The binder covered an exposed strand edge at the N-terminus of its target, a ribosomal protein S18 acetylase RimI-like enzyme from Actinomycetes, together with a largely hydrophobic patch formed by nearby loops and a helix. Binding was never measured, and all structures and outcomes described here were computed predictions.

Target sequence: MRQLTIAFHVRELRAADLPGCGWSGSASHLRNVAWQLERSEVEYLAACPPSDVPLAKGGIDYAVTPGAGTLFQLAVHPAVQSCGIGGLLVATAEQRIRARGLSAAELAVEEDNPRAHALYERLGYVAYGRKPDAWDEDGVRYETMCTLMRKPLS

Starting minibinder, 82 residues: SPFLLRLILEKNPKTGRYSLWLRKARSPEEAAQDNPDDEGLDEDERGAHMIQRLKDVLADPEASEADKALVREVLRLLFGAN

Predicted complex (target, then binder):
């Protein structure tokens, strides 16, 4: 048996990181992320091992709900999923929301993703509504229903 | 306090097969809290795929060299350049 310990840190995602983030989505997704990085209403975080290559990322949008930060585009590299890195990213995002003097964090999770829903419940998020969502990808229309979830921060 | 990921490599002495686990490292204080959720994180399906790729890339009929220098220092501390 051999083992080692790898420290992760969280920092702001940079545009220069995007070529290495193909694991997180399509080219269309990454173009959207690049656009998000130009928005002053968004903080976009990266969780990185010592290589400083992001293995998790996610944004906070402060323009969705007054008094709250809205977590969006949360993703963890498949090779390191289920190791608590998603929780690290969410906890860091909540710290950033509190640092702005805001009292709630929000997110939307697709109804057909019960695993993510269960994670957010364990992290203290509570469902408060539903909303439809839809997008086009490669000429195909996709539609889904999302659960809206909120966590008070104090 | 830093987020620490513990990576464990084992060789089954009977089959010669390798197993790799990725777990959040817990402080002794956290471990004493009886919090099984950190221990019960499902690593098998995704961590096992990562392990399989590491094994495949570094597959060698004899394996070792201190388990291929702990899988080339776990792909240079998770995906750094060689």
């Amino acid at each position: 048996m051999r083992q080692l310990t790898i420290a992760f840190h969280v920092r702001e995602l940079r545009a220069a990181d995007l070529p290495g983030c193909g694991w997180s989505g399509s080219a269309s997704h990454l173009r959207n992320v690049a656009w998000q990085l130009e928005r002053s209403e968004v903080e976009y975080l990266a969780a990185c091992p010592p290589s400083d290559v992001p293995l998790a990322k996610g944004g906070i949008d402060y323009a969705v709900t007054p008094g709250a930060g809205t977590l969006f585009q949360l993703a963890v590299h498949p090779a390191v999923q289920s190791c608590g890195i998603g929780g690290l990213l969410v906890a860091t995002a909540e710290q950033r929301i509190r640092a702005r003097g805001l009292s709630a964090a929000e997110l939307a999770v697709e109804e057909d993703n019960p695993r993510a829903h269960a994670l957010y419940e364990r992290l203290g998020y509570v469902a408060y509504g539903r909303k439809p969502d839809a997008w086009d990808e490669d000429g195909v229309r996709y539609e889904t229903m999302c659960t809206l979830m909120r966590k008070p921060l104090s | 306090s830093p987020f620490l990921l513990r990576l464990i490599l084992e060789k089954n002495p009977k089959t010669g097969r390798y197993s790799l686990w990725l777990r959040k490292a817990r402080s002794p204080e956290e471990a004493a809290q009886d919090n099984p959720d950190d221990e019960g994180l499902d690593e098998d399906e995704r961590g096992a795929h990562m392990i399989q790729r590491l094994k495949d890339v570094l597959a060698d009929p004899e394996a070792s060299e201190a388990d291929k220098a702990l899988v080339r220092e776990v792909l240079r501390l998770l995906f750094g350049a060689n």

The binder's first strand paired with the target's edge, with binder Phe3, Leu5, Leu7 and Leu9 making backbone hydrogen bonds to target Phe8, Ile6, Leu4 and Arg2, respectively. Each mutant was built on, and compared with, the best design up to that point, termed the template.

## Mutant 1: L9Y

The computed verdict on L9Y was a loss. Binder Leu9 had held one end of the strand pairing through a backbone hydrogen bond with target Arg2. The tyrosine mutant could not be placed reliably on the target, so no new contacts were available to explain the result. The starting design remained the template.

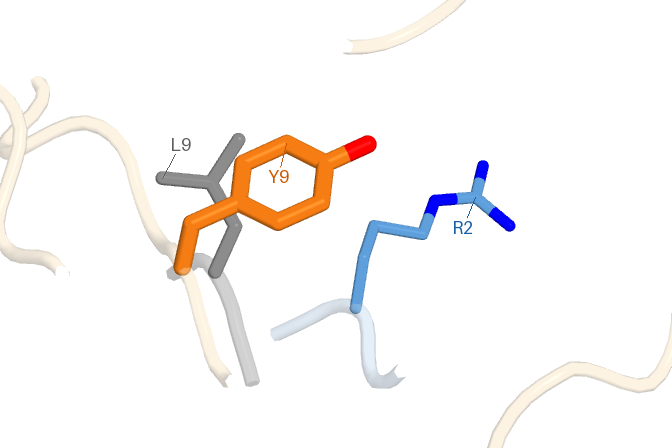
L9Y beside target Arg2, with the old side chain in gray, the new one in orange and the target residue in blue. Here and below, any dashes link polar atoms that lie close in one sampled model; the discussion ignores those that don't recur across predictions.

## Mutant 2: L5V/G47M

L5V/G47M was expected to improve binding greatly, and became the template. Binder Val5 kept the leucine's backbone bond with target Ile6 and its packing against Phe8 and Cys83. In the binder's second helix, Gly47 had only grazed target Ala79, whereas Met47 lay against target Leu4 and Pro50.

The binder also shifted. Its Arg6 and Asn35 gained hydrogen bonds to target Gln3, its Arg46 left the similarly charged target Arg115, and some packing on target Ala79 and Cys83 was lost. Hydrophobic coverage by methionine plausibly helped, but neither mutation was examined alone.

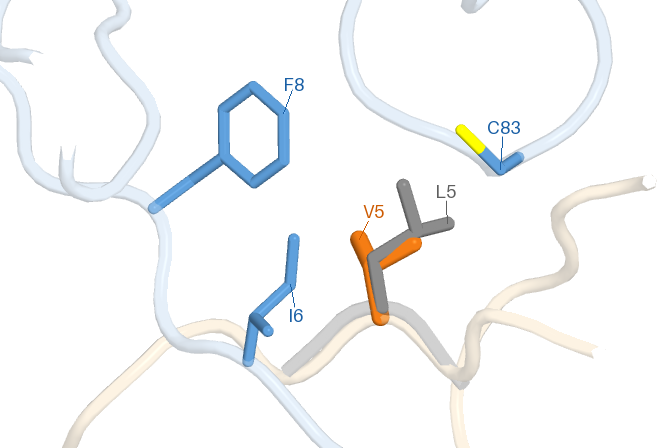
L5V with target Ile6, Phe8 and Cys83.

## Mutant 3: L7F

The predicted binding outlook for L7F was strongly negative. This first-strand position retained its backbone bond with target Leu4, and the ring added contact with target Ile6. The contacts alone did not explain the loss, although a rigid ring may have fitted the site less well than leucine.

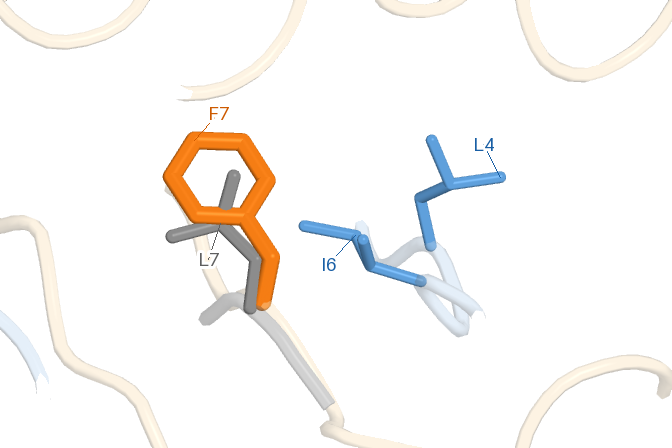
L7F with target Leu4 and Ile6.

## Mutant 4: D34V

As modelled, D34V probably left the binder holding the target more tightly, and it was carried forward. Binder Asp34, in a loop, had skimmed target Gln3, Leu4 and Thr5, while valine only brushed Gln3. No new contact accounted for the gain. Removing a charge with no partner on the target may have lowered the cost of shedding water.

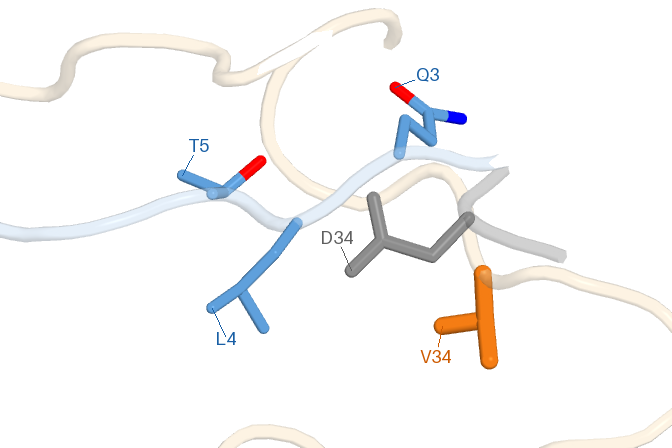
D34V with target Gln3, Leu4 and Thr5.

## Mutant 5: R53Y

Predicted binding after R53Y remained comparable, and the template was unchanged. Arg53, in the binder's second helix, had rested against target Arg2 despite their shared positive charge. Tyrosine preserved the packing without the repulsion, but binder Met50 lost contact with target Gln3, possibly offsetting any benefit.

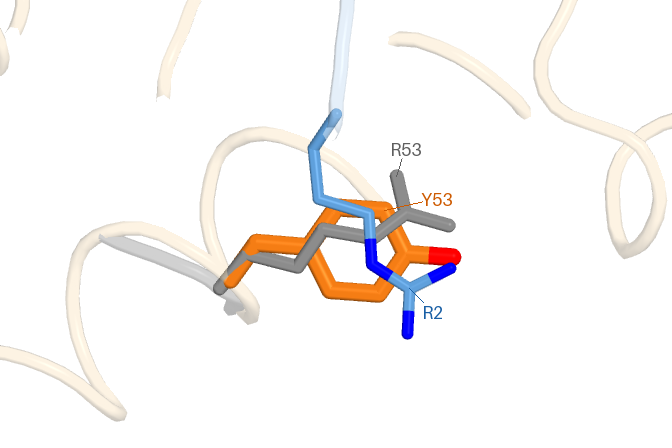
R53Y with target Arg2.

## Mutant 6: Q33T

If tested, Q33T was expected to come out level with the template. Binder Gln33, in a loop, had scarcely reached target Gln3, whereas threonine packed against it. This closer contact apparently added little, and glutamine was retained.

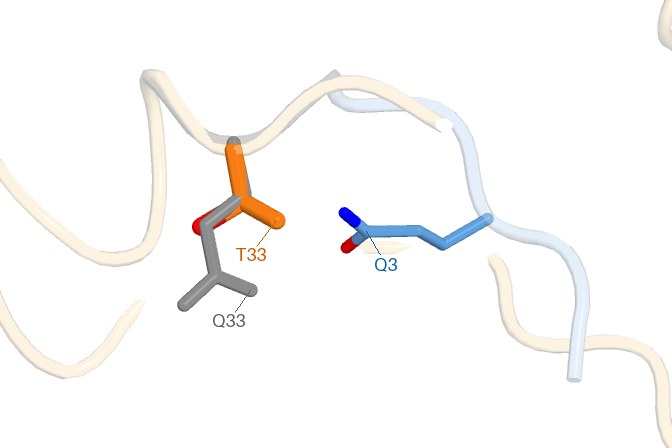
Q33T with target Gln3.

## Mutant 7: L22Y

For L22Y, the computed verdict was a loss. Leu22, on the binder's second strand, had only light contact with target Ala79, Val80, Ser82 and Cys83. Tyrosine packed against Ala79, Val80 and Cys83 and hydrogen-bonded to the Ala79 backbone. Accommodating a ring beside this target loop may have cost more than the contacts returned.

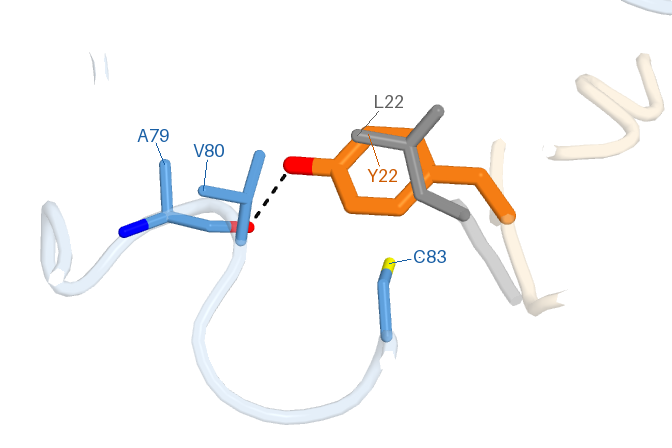
L22Y with target Ala79, Val80 and Cys83.

## Mutant 8: R23V

R23V was expected to leave binding as it was, and was not adopted. Both the long, charged arginine and the short, nonpolar valine merely grazed target Cys83, suggesting that this position on the binder's second strand contributed little.

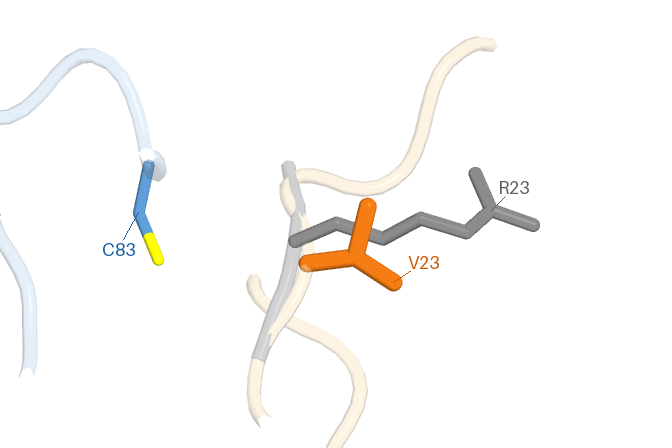
R23V with target Cys83.

## Mutant 9: L7T/R46I

The modelled outlook for L7T/R46I was strongly unfavorable. Binder Thr7 kept the backbone bond with target Leu4, which binder position 46, in the second helix, hardly reached before or after. Binder Arg6 gained packing against target Gln3, so the contacts offered no clear cause. Together with L7F, the result suggested a need for leucine's shape and hydrophobicity at position 7, although R46I could also have been responsible.

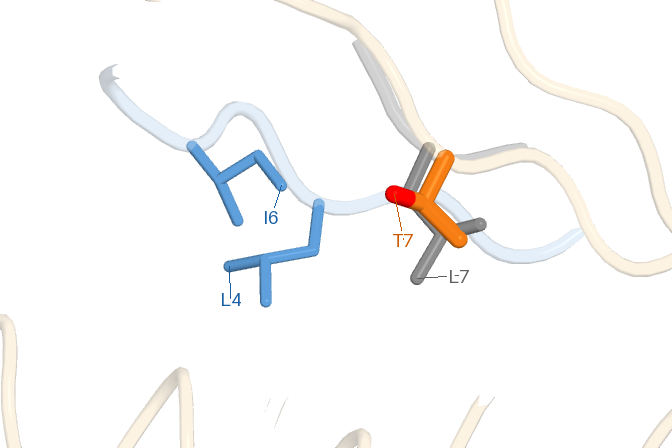
L7T with target Leu4 and Ile6.

## Mutant 10: L22F

By prediction, L22F probably left the binder attached less tightly. The ring packed against target Val80 and Cys83, which leucine had only skimmed, but binder Phe79 lost contact with target Ile6. Because tyrosine also fared worse, aromatic bulk seemed a likelier liability here than the hydroxyl group.

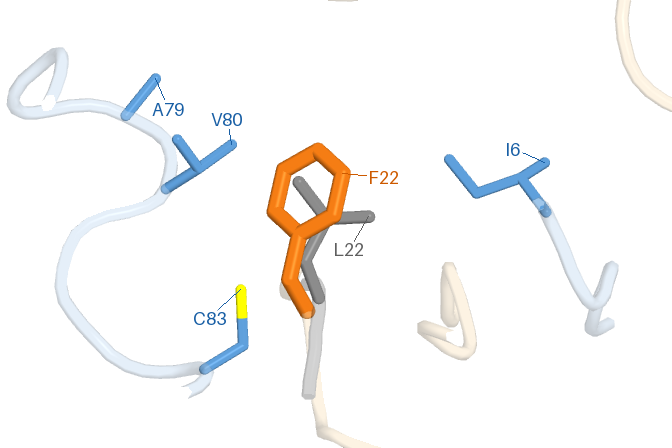
L22F with target Ile6, Ala79, Val80 and Cys83.

## Mutant 11: I8F

Computed binding improved after I8F, which joined the template. On the binder's first strand, Ile8 had rested against target Met1, and phenylalanine reached both Met1 and Gln3. Binder Trp21 also gained contact with target Met1. The two aromatic side chains may have given that flexible methionine a broader nonpolar surface to settle on.

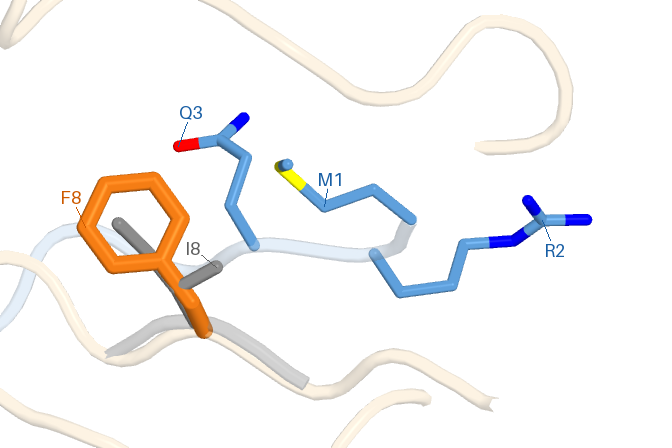
I8F with target Met1, Arg2 and Gln3.

## Mutant 12: R6L/E10W

In a test, R6L/E10W would be expected to match the template. On the binder's first strand, position 6 exchanged a hydrogen bond to target Gln3 for packing on Thr5, while Trp10 contacted target Met1 as glutamate had. Binder Leu7 gained contact with target Ile6 as binder Leu78 lost it, and binder Gln33 lost its bond to target Gln3. These exchanges may have cancelled out, and neither mutation was kept.

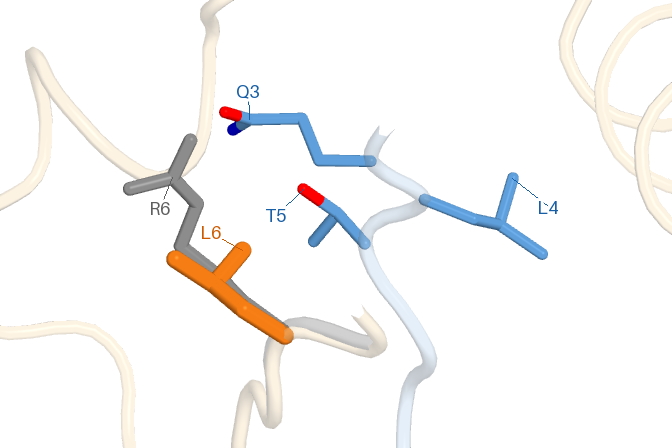
R6L with target Gln3, Leu4 and Thr5.

## Mutant 13: N35D

The predicted verdict on N35D was neutral. Like asparagine, aspartate in this binder loop packed against target Arg2 and bonded to the Gln3 backbone, and it added a salt bridge with Arg2. Binder Arg6 gained a hydrogen bond to target Thr5, while binder Gln33 lost one to target Gln3. The bridge may have been redundant, since binder Asp37 already paired with Arg2 in the template. Asn35 stayed.

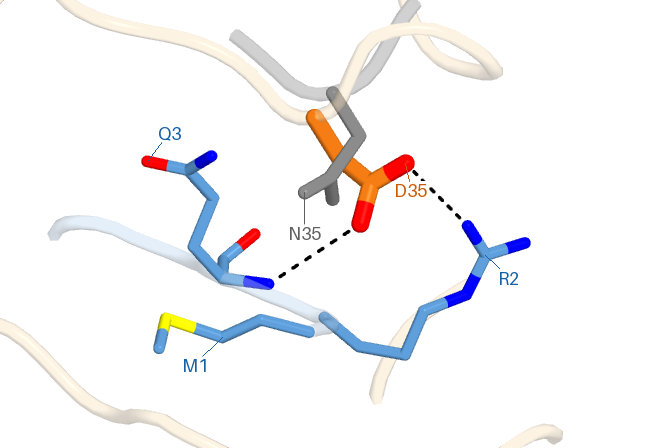
N35D with target Met1, Arg2 and Gln3.

## Mutant 14: E73L

E73L was expected to leave binding unchanged, and was set aside. In the binder's third helix, Glu73 had brushed target His77, and leucine made similarly faint contact with target Ala79. The position seemed too peripheral for added hydrophobicity to matter.

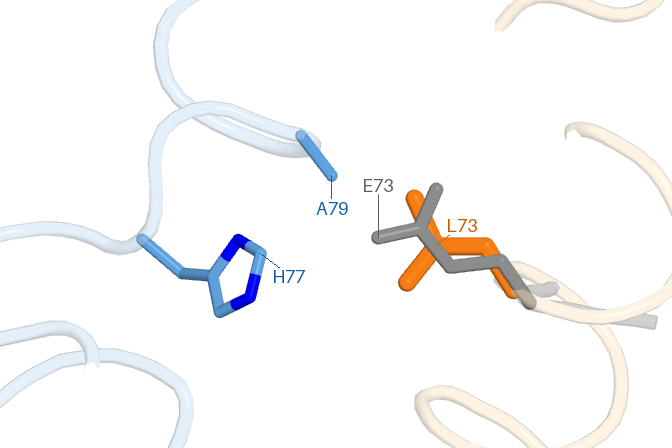
E73L with target His77 and Ala79.

## Mutant 15: Q33E

The computed outlook for Q33E was neutral, so the template stood. Either residue in this binder loop hydrogen-bonded to target Gln3 through its backbone. As with Q33T, the identity of the side chain appeared unimportant.

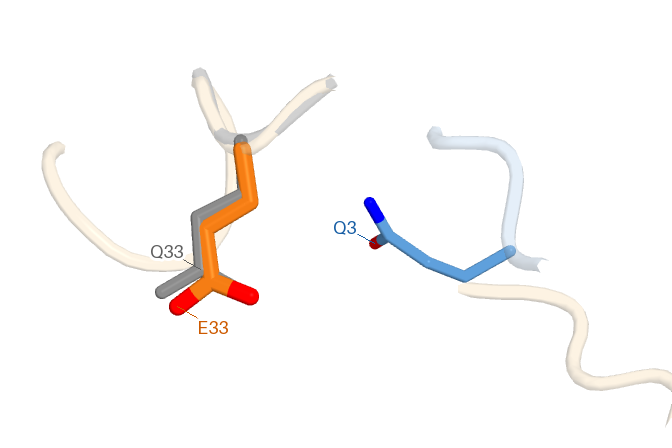
Q33E with target Gln3.

## Mutant 16: M50Y

In the prediction, M50Y probably left the binder bound just as tightly, and it was not retained. From the binder's second helix, both side chains covered target Arg2, Gln3 and Leu4. Binder Arg6 gained a bond to target Thr5, binder Gln33 lost its bond to target Gln3, and binder Leu7 replaced Leu78 against target Ile6. This surface apparently accepted either large side chain.

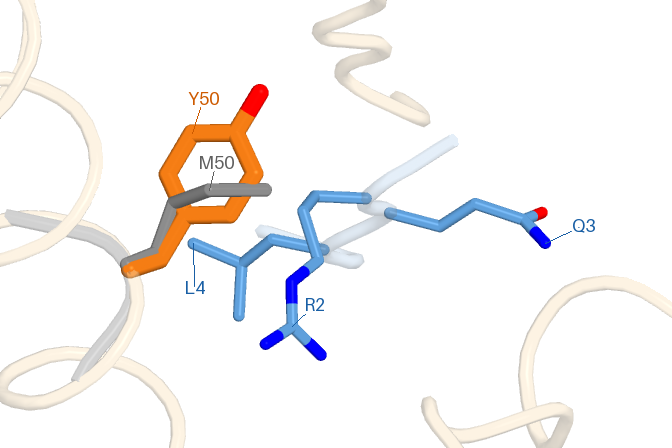
M50Y with target Arg2, Gln3 and Leu4.

## Final design and target preferences

The best design was L5V/I8F/D34V/G47M, which had a confidently modelled interface and was predicted to bind far better than the starting design.

Final sequence: SPFLVRLFLEKNPKTGRYSLWLRKARSPEEAAQVNPDDEGLDEDERMAHMIQRLKDVLADPEASEADKALVREVLRLLFGAN

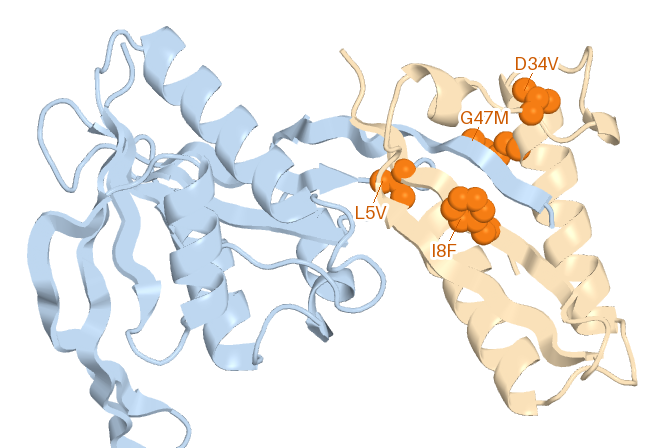
The final complex, with the target in pale blue, the binder in pale orange and side chains that differ from the start as orange spheres.

The predictions favored a binder strand paired with the target's N-terminal edge and flanked by hydrophobic packing. Binder Phe3 and Val5 covered target Phe8 and its surroundings, while an aromatic ring at binder position 8 joined Trp21 against target Met1. From the binder's helices, Met47 reached target Leu4 and Pro50, methionine or tyrosine at position 50 lay along the target strand, and Leu77, Leu78 and Phe79 covered the patch around target Ile6 and Leu55. Binder Asn35 and Asp37 supplied polar partners for target Gln3 and Arg2, with valine preferred to aspartate at position 34.

The predictions also favored keeping leucine at binder positions 7, 9 and 22 and avoiding aromatic rings there. Changing the charge at binder positions 23, 33, 35, 53 or 73 brought no computed advantage.